Designing a minibinder against ribosomal protein uS5

An arginine, the second of an adjacent pair on a strand, marks this site on the small ribosomal subunit protein uS5 from the Parcubacteria group. Hydrophobic side chains from neighbouring strands and a helix lie nearby. All structures and binding outcomes here come from computation, not measurement.

Target sequence: MNQQNNRQFQPQAGGPPGNAPRPFFGFGGRGGPHGRDGSRRREPRPMRREEFKDKVIDLRRVTRVVAGGKRFRFRVTVVIGDEKGRVGVGVAKGLDVITAIGKAKEDAKKNIIAVRLKGSTISHDVEAKYSAAKVRIKPASEGSGLRAGGSVRVVLSLAGVKDATAKCLGRTPNKLTNALATVEALKQLKA

Starting binder, 65 residues: EDEEEEEFYRRVVRILEEYREQREDSNASFAAAFNEVFALAEEVGASDEQFDAVEDFVMDFWLDQ

Folding the sequences together gives this model.
Amino acid sequence: MNQQNNRQFQPQAGGPPGNAPRPFFGFGGRGGPHGRDGSRRREPRPMRREEFKDKVIDLRRVTRVVAGGKRFRFRVTVVIGDEKGRVGVGVAKGLDVITAIGKAKEDAKKNIIAVRLKGSTISHDVEAKYSAAKVRIKPASEGSGLRAGGSVRVVLSLAGVKDATAKCLGRTPNKLTNALATVEALKQLKA
Amino acid sequence: EDEEEEEFYRRVVRILEEYREQREDSNASFAAAFNEVFALAEEVGASDEQFDAVEDFVMDFWLDQ
């Protein structure tokens, strides 16, 4: 029996998928016909469009062992933010991906912090740990861009940081703990 | 042989690129792309280890710059 996390499938970059793209009306913009009138629509009302954006940063299948065998749930990590100094990270599980995302967004709303930005950047170096993750964020000059990887980049971007450099100093690939370390670092920013 | 693995990941990339090109940044579109990739992995009989690798690949693709 092979180990978990074995890299039997190594992605090859590239690949020329080039191909026959699908017609773009796949979801028709949303909202198929209502079999009954409006009883269950997508969202009852949209969030304010530019108030909070969101992005999934991690999606994993998790296994439950039950009497009949294995059951799967999805654990989703989401970052929400307004790009104006508010950002939050949420995690939830659900039986399907859409449900898990919705729950994770609600969890993220409970965890929103206010970040003290200095224009498009931050005012000073900050560094924080969360579990095995350790993230350091440094200011950068206007126009330098955001140099950060993975989930750290998403947190900084949705928080409204446009110019900064961040490094993941911990050696964990865990996207959630790296995002939470980023949030803890952002909390240290002072006026 | 690695040809089957390469073909699988070509199909995965095609699904993900189509999703990205739609420019509709919605949770429903993301979930649909992921579910399509997940169904493909089940179709080819992916092991638990292969599912973990596919999940990592999808998230790395999704988070690219």

The starting design is the first running best. Its second and third helices face the target, and each candidate is made from the running best.

Adding p.Phe30Leu/p.Met59Ile should make binding tighter. In helix 2, Leu30 keeps target Val56 but gives up target Leu59. In helix 3, Ile59 lies along target Ile57, Asp58 and Leu59, while methionine also reached Val56. The binder shifts, and its Asp56 pairs with target Lys175, though close to the like-charged Asp58. Compact side chains may seat the helices better. Both edits are kept.

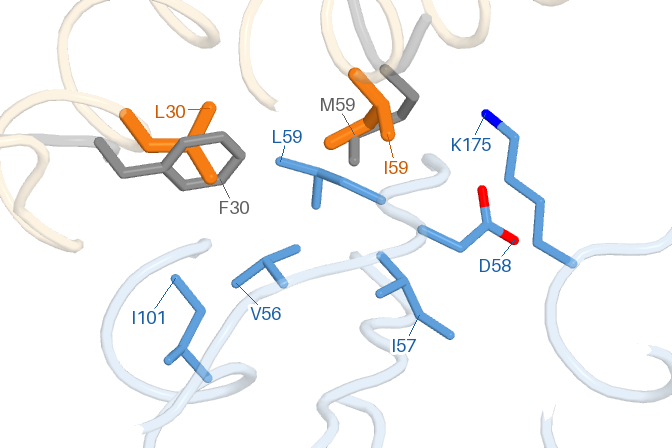
p.Phe30Leu/p.Met59Ile near target Val56 to Leu59, with old side chains gray, new ones orange and target residues blue. Only one of the repeated predictions is pictured each time, with dashes for its possible hydrogen bonds; a bond that most other predictions lack is treated as absent in the text.

Basically, p.Ala31Tyr/p.Ile59Leu pushes predicted binding sharply downward. No reliable pose emerges. Binder Ala31, in helix 2, sat against target Val97 and Ile98, where a tyrosine ring plausibly has no room, although the reshaped side chain at binder position 59 could also contribute. The pair is dropped.

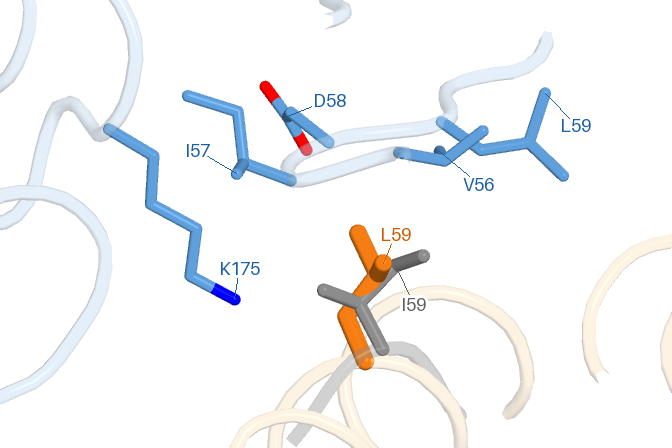
p.Ile59Leu beside target Val56, Ile57, Asp58 and Leu59.

Engineered into the running best, p.Asn27Leu/p.Ala28Thr loosens modelled binding. In helix 2, Asn27 hydrogen-bonded to target Asp54 and touched Ile101. Leucine reaches target Val56 and Lys105 as well, but cannot make that bond, and probably suits the charged neighbours poorly. Binder position 28 only grazes target Ile98 either way. Neither edit stays.

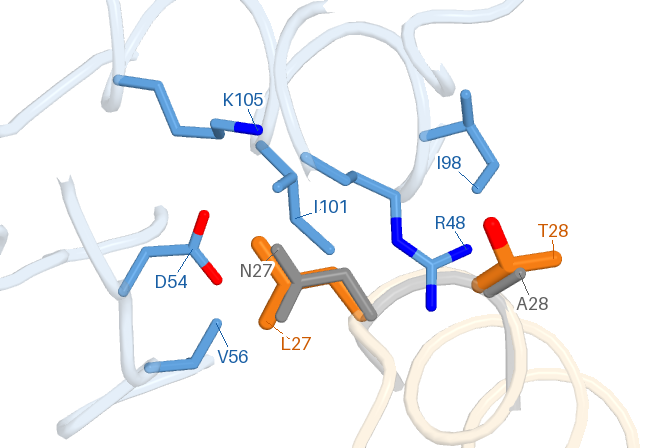
p.Asn27Leu/p.Ala28Thr near target Asp54, Ile98, Ile101 and Lys105.

The binder carrying p.Glu7Leu/p.Leu63Asn is predicted to outperform the running best. Near the end of helix 3, Leu63 rested on target Ile57 and Val154, whereas Asn63 meets target Lys55 and hydrogen-bonds to the Val56 backbone. An amide suits an exposed strand edge and may anchor the helix. Binder Asp52 also gains a salt bridge to target Arg60, while position 7, in helix 1, makes no lasting contact. Both edits carry forward.

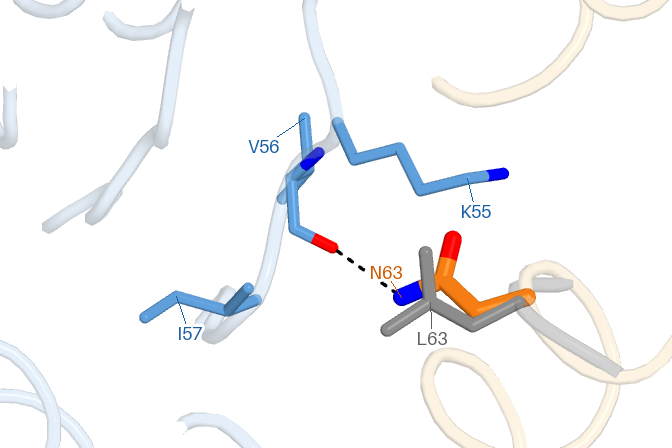
p.Leu63Asn beside target Lys55, Val56 and Ile57.

Modelled with the target, the p.Glu5Ser/p.Tyr9Arg variant seems no different as a binder. Both positions lie in helix 1 and have no stable target contact before or after. The running best stands.

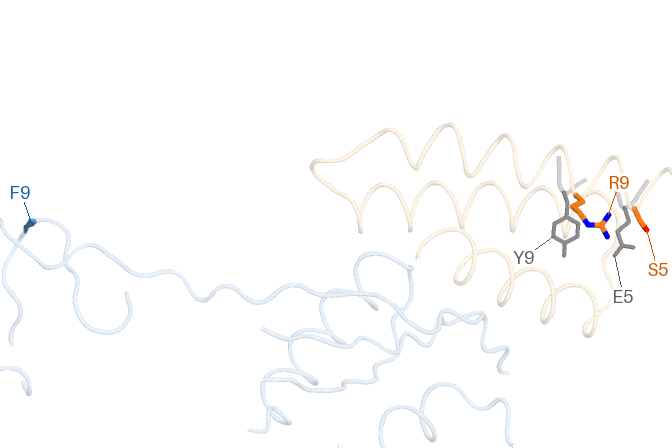
p.Glu5Ser/p.Tyr9Arg with target Phe9.

p.Glu36Asp/p.Glu55Tyr yields a binder expected to grip less firmly. Glu55, in helix 3, made a salt bridge to target Arg60 and a hydrogen bond to the Arg61 backbone. Tyrosine lies against both arginines but makes neither bond, and binder Asp52 loses its bridge too. With position 36 in helix 2 off the interface, the missing carboxylate is the likelier cause. The edits are discarded.

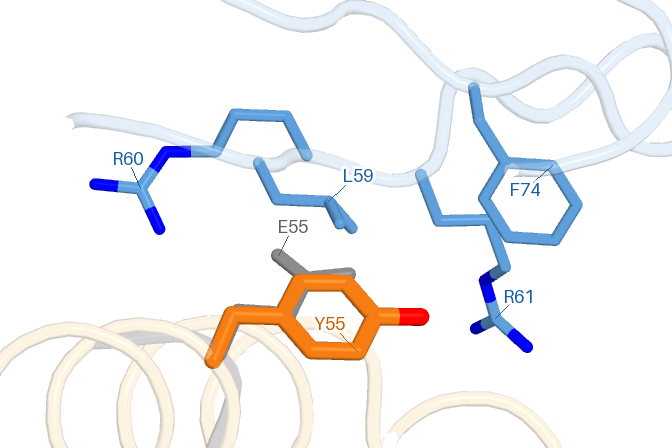
p.Glu55Tyr beside target Arg60 and Arg61.

Adding p.Leu30Phe/p.Asp52Glu should weaken binding. The restored phenylalanine touches target Leu59, Val97 and Ile101 in addition to Val56. In helix 3, however, Asp52 held target Arg60 through a salt bridge and a backbone hydrogen bond, and the longer glutamate merely brushes it. Lost pairing, crowding by the ring, or both may be responsible. Leu30 and Asp52 remain.

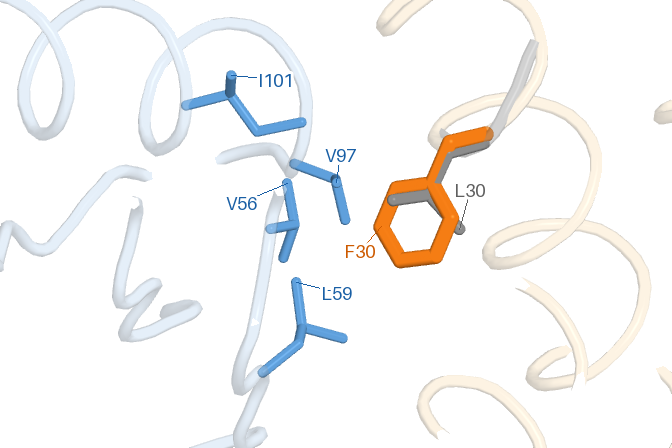
p.Leu30Phe among target Val56, Leu59, Val97 and Ile101.

In the prediction, p.Asn35Val/p.Asp60Thr pushes binding downward. Binder Asn35 in helix 2 loses a marginal contact with target Val97, as does Asp60 in helix 3 with target Lys175. Such small losses explain little, though valine and threonine both favor helices poorly. The pair is set aside.

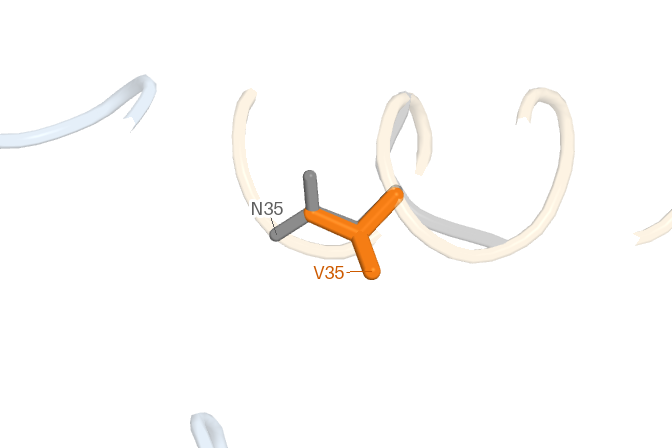
p.Asn35Val, with no target residue close enough to draw.

Built into the running best, p.Glu6Gln/p.Leu7Ile preserves computed binding. Neither helix 1 position engages the target consistently, with old or new side chains. The edits are not adopted.

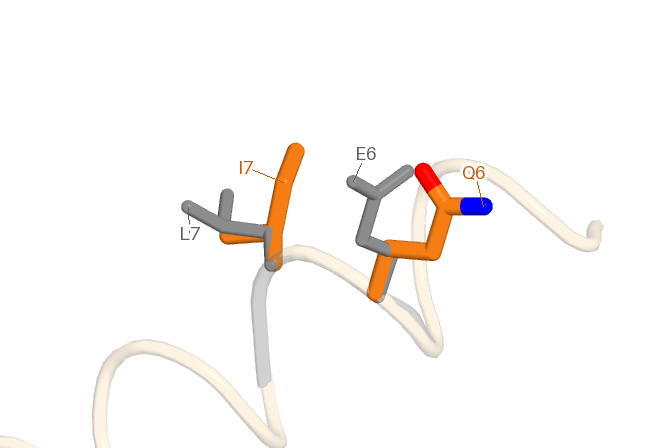
p.Glu6Gln/p.Leu7Ile, with no target residue near enough to show.

With p.Glu18His/p.Phe57Trp, the binder is predicted to underperform the running best. Neither position 18 in helix 1 nor position 57 in helix 3 holds a target contact, so contacts do not explain this. The larger tryptophan might disturb the binder's own packing. Both edits are left behind.

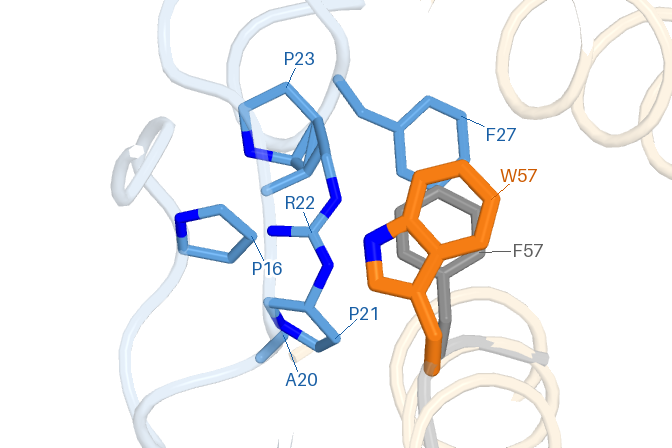
p.Phe57Trp near target Pro21, Arg22, Pro23 and Phe27.

The modelled p.Glu5Gln/p.Ile59Tyr variant appears to be a much weaker binder. It has no dependable pose. Binder position 5 was off the interface, but Ile59 lay snugly along target Val56 to Leu59, where tyrosine is probably too bulky. The running best is unchanged.

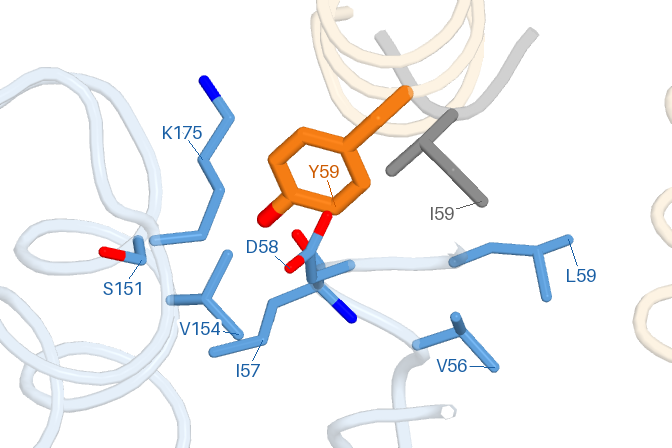
p.Ile59Tyr near target Val56 to Leu59, Val154 and Lys175.

p.Phe34Leu/p.Glu42Pro gives a binder with a looser predicted grip. In helix 2, Phe34 spanned target Leu59, Phe74 and Val97, while leucine reaches only Leu59. Binder Phe38 slips from target Arg61 toward Leu59. Proline at binder position 42 loses a faint contact with target Phe72 and may also distort the helix, so either edit could be at fault. Neither is retained.

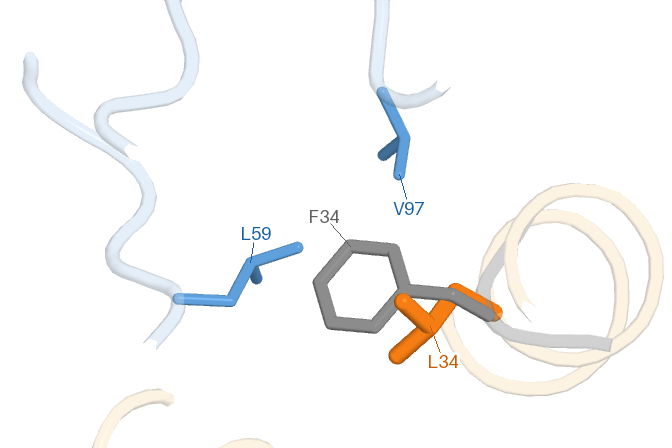
p.Phe34Leu beside target Leu59 and Val97.

Adding p.Glu1Asp/p.Glu42Asp should make little difference to binding. The binder's first residue stays clear of the target, while Asp42 forms a new salt bridge with target Arg61. Lost packing may offset it, since binder Phe34 leaves target Phe74 and binder Ile59 leaves target Leu59. The running best stays.

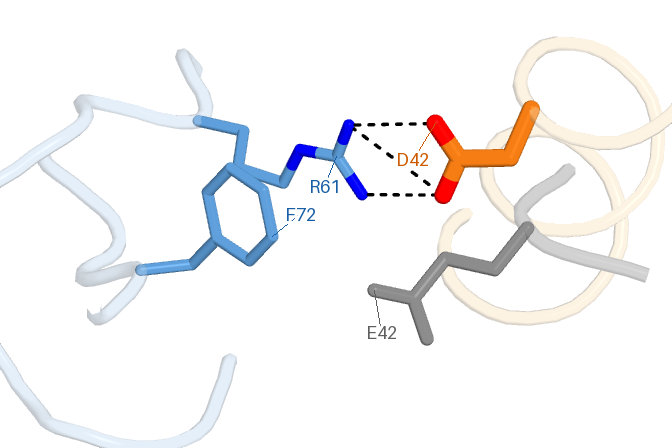
p.Glu42Asp with target Arg61 and Phe72.

Essentially, p.Phe51Trp/p.Asp60Tyr leaves predicted binding where it is. In helix 3, tryptophan rests on target Arg61 as phenylalanine did, and either ring suits an arginine's flat face. Binder Tyr60 trades a light touch on target Lys175 for a hydrogen bond to Gln10, in the target's probably flexible tail. The pair is not taken forward.

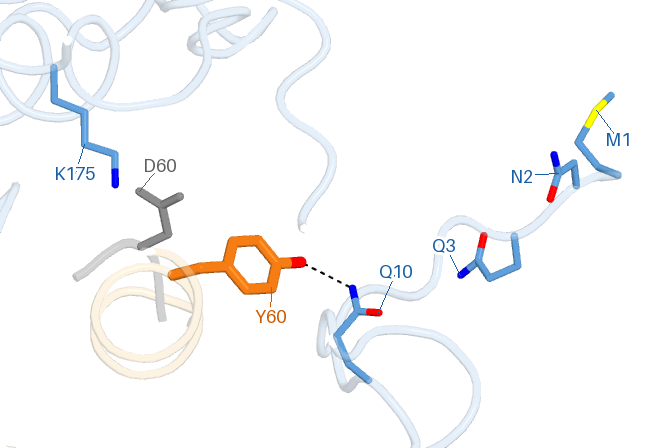
p.Asp60Tyr near target Gln10 and Lys175.

Introduced into the running best, p.Arg23Gly/p.Phe34Tyr tightens modelled binding. Binder Tyr34 covers the same target Leu59, Phe74 and Val97 as phenylalanine, and loop position 23 has no steady contact either way. These contacts do not account for the gain, though glycine might ease the loop as the pose adjusts. Both edits are kept.

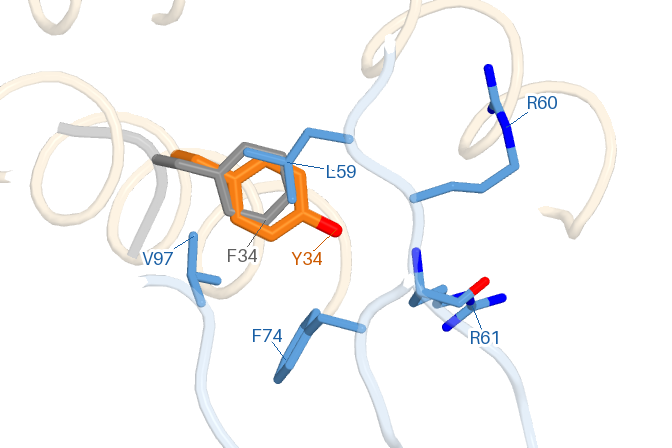
p.Phe34Tyr among target Leu59, Arg60, Arg61, Phe74 and Val97.

This candidate is the overall best, with a confidently modelled interface and far better predicted binding than the start. It carries p.Glu7Leu/p.Arg23Gly/p.Phe30Leu/p.Phe34Tyr/p.Met59Ile/p.Leu63Asn.

Final binder: EDEEEELFYRRVVRILEEYREQGEDSNASLAAAYNEVFALAEEVGASDEQFDAVEDFVIDFWNDQ

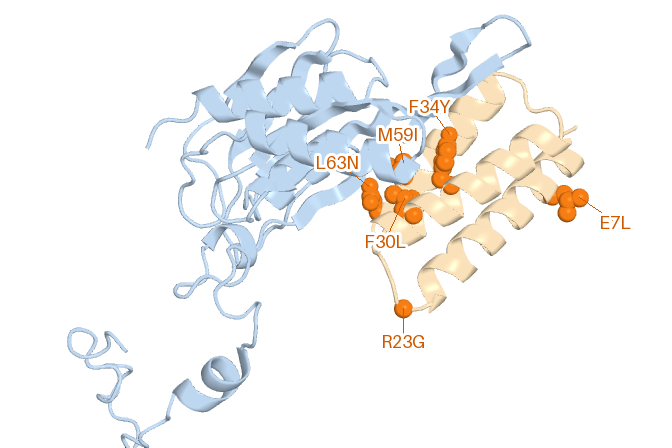
The final complex, with the target pale blue, the binder pale orange and side chains that differ from the start as orange spheres.

The predictions favor a closely fitted hydrophobic centre, although edits came in pairs and individual roles are inferred. Binder Leu30 covers target Val56, a small Ala31 meets target Val97 and Ile98, and binder Ile59 follows the strand. Aromatic rings at binder positions 34, 38 and 51 cover target Leu59, Phe72, Phe74 and Arg61.

Around that centre, the models favor specific polar partners: binder Asp48 for target Arg61, binder Asp52, Glu55 and Asp56 for target Arg60, and binder Asp56 and Asp60 for target Lys175. Asparagines at binder positions 27 and 63 bond to target Asp54 and the Val56 backbone. The predictions argue against bulk at binder positions 31 and 59, losing the ring at 34, lengthening Asp52, and trading the polar bonds at 27 or 55 for packing alone.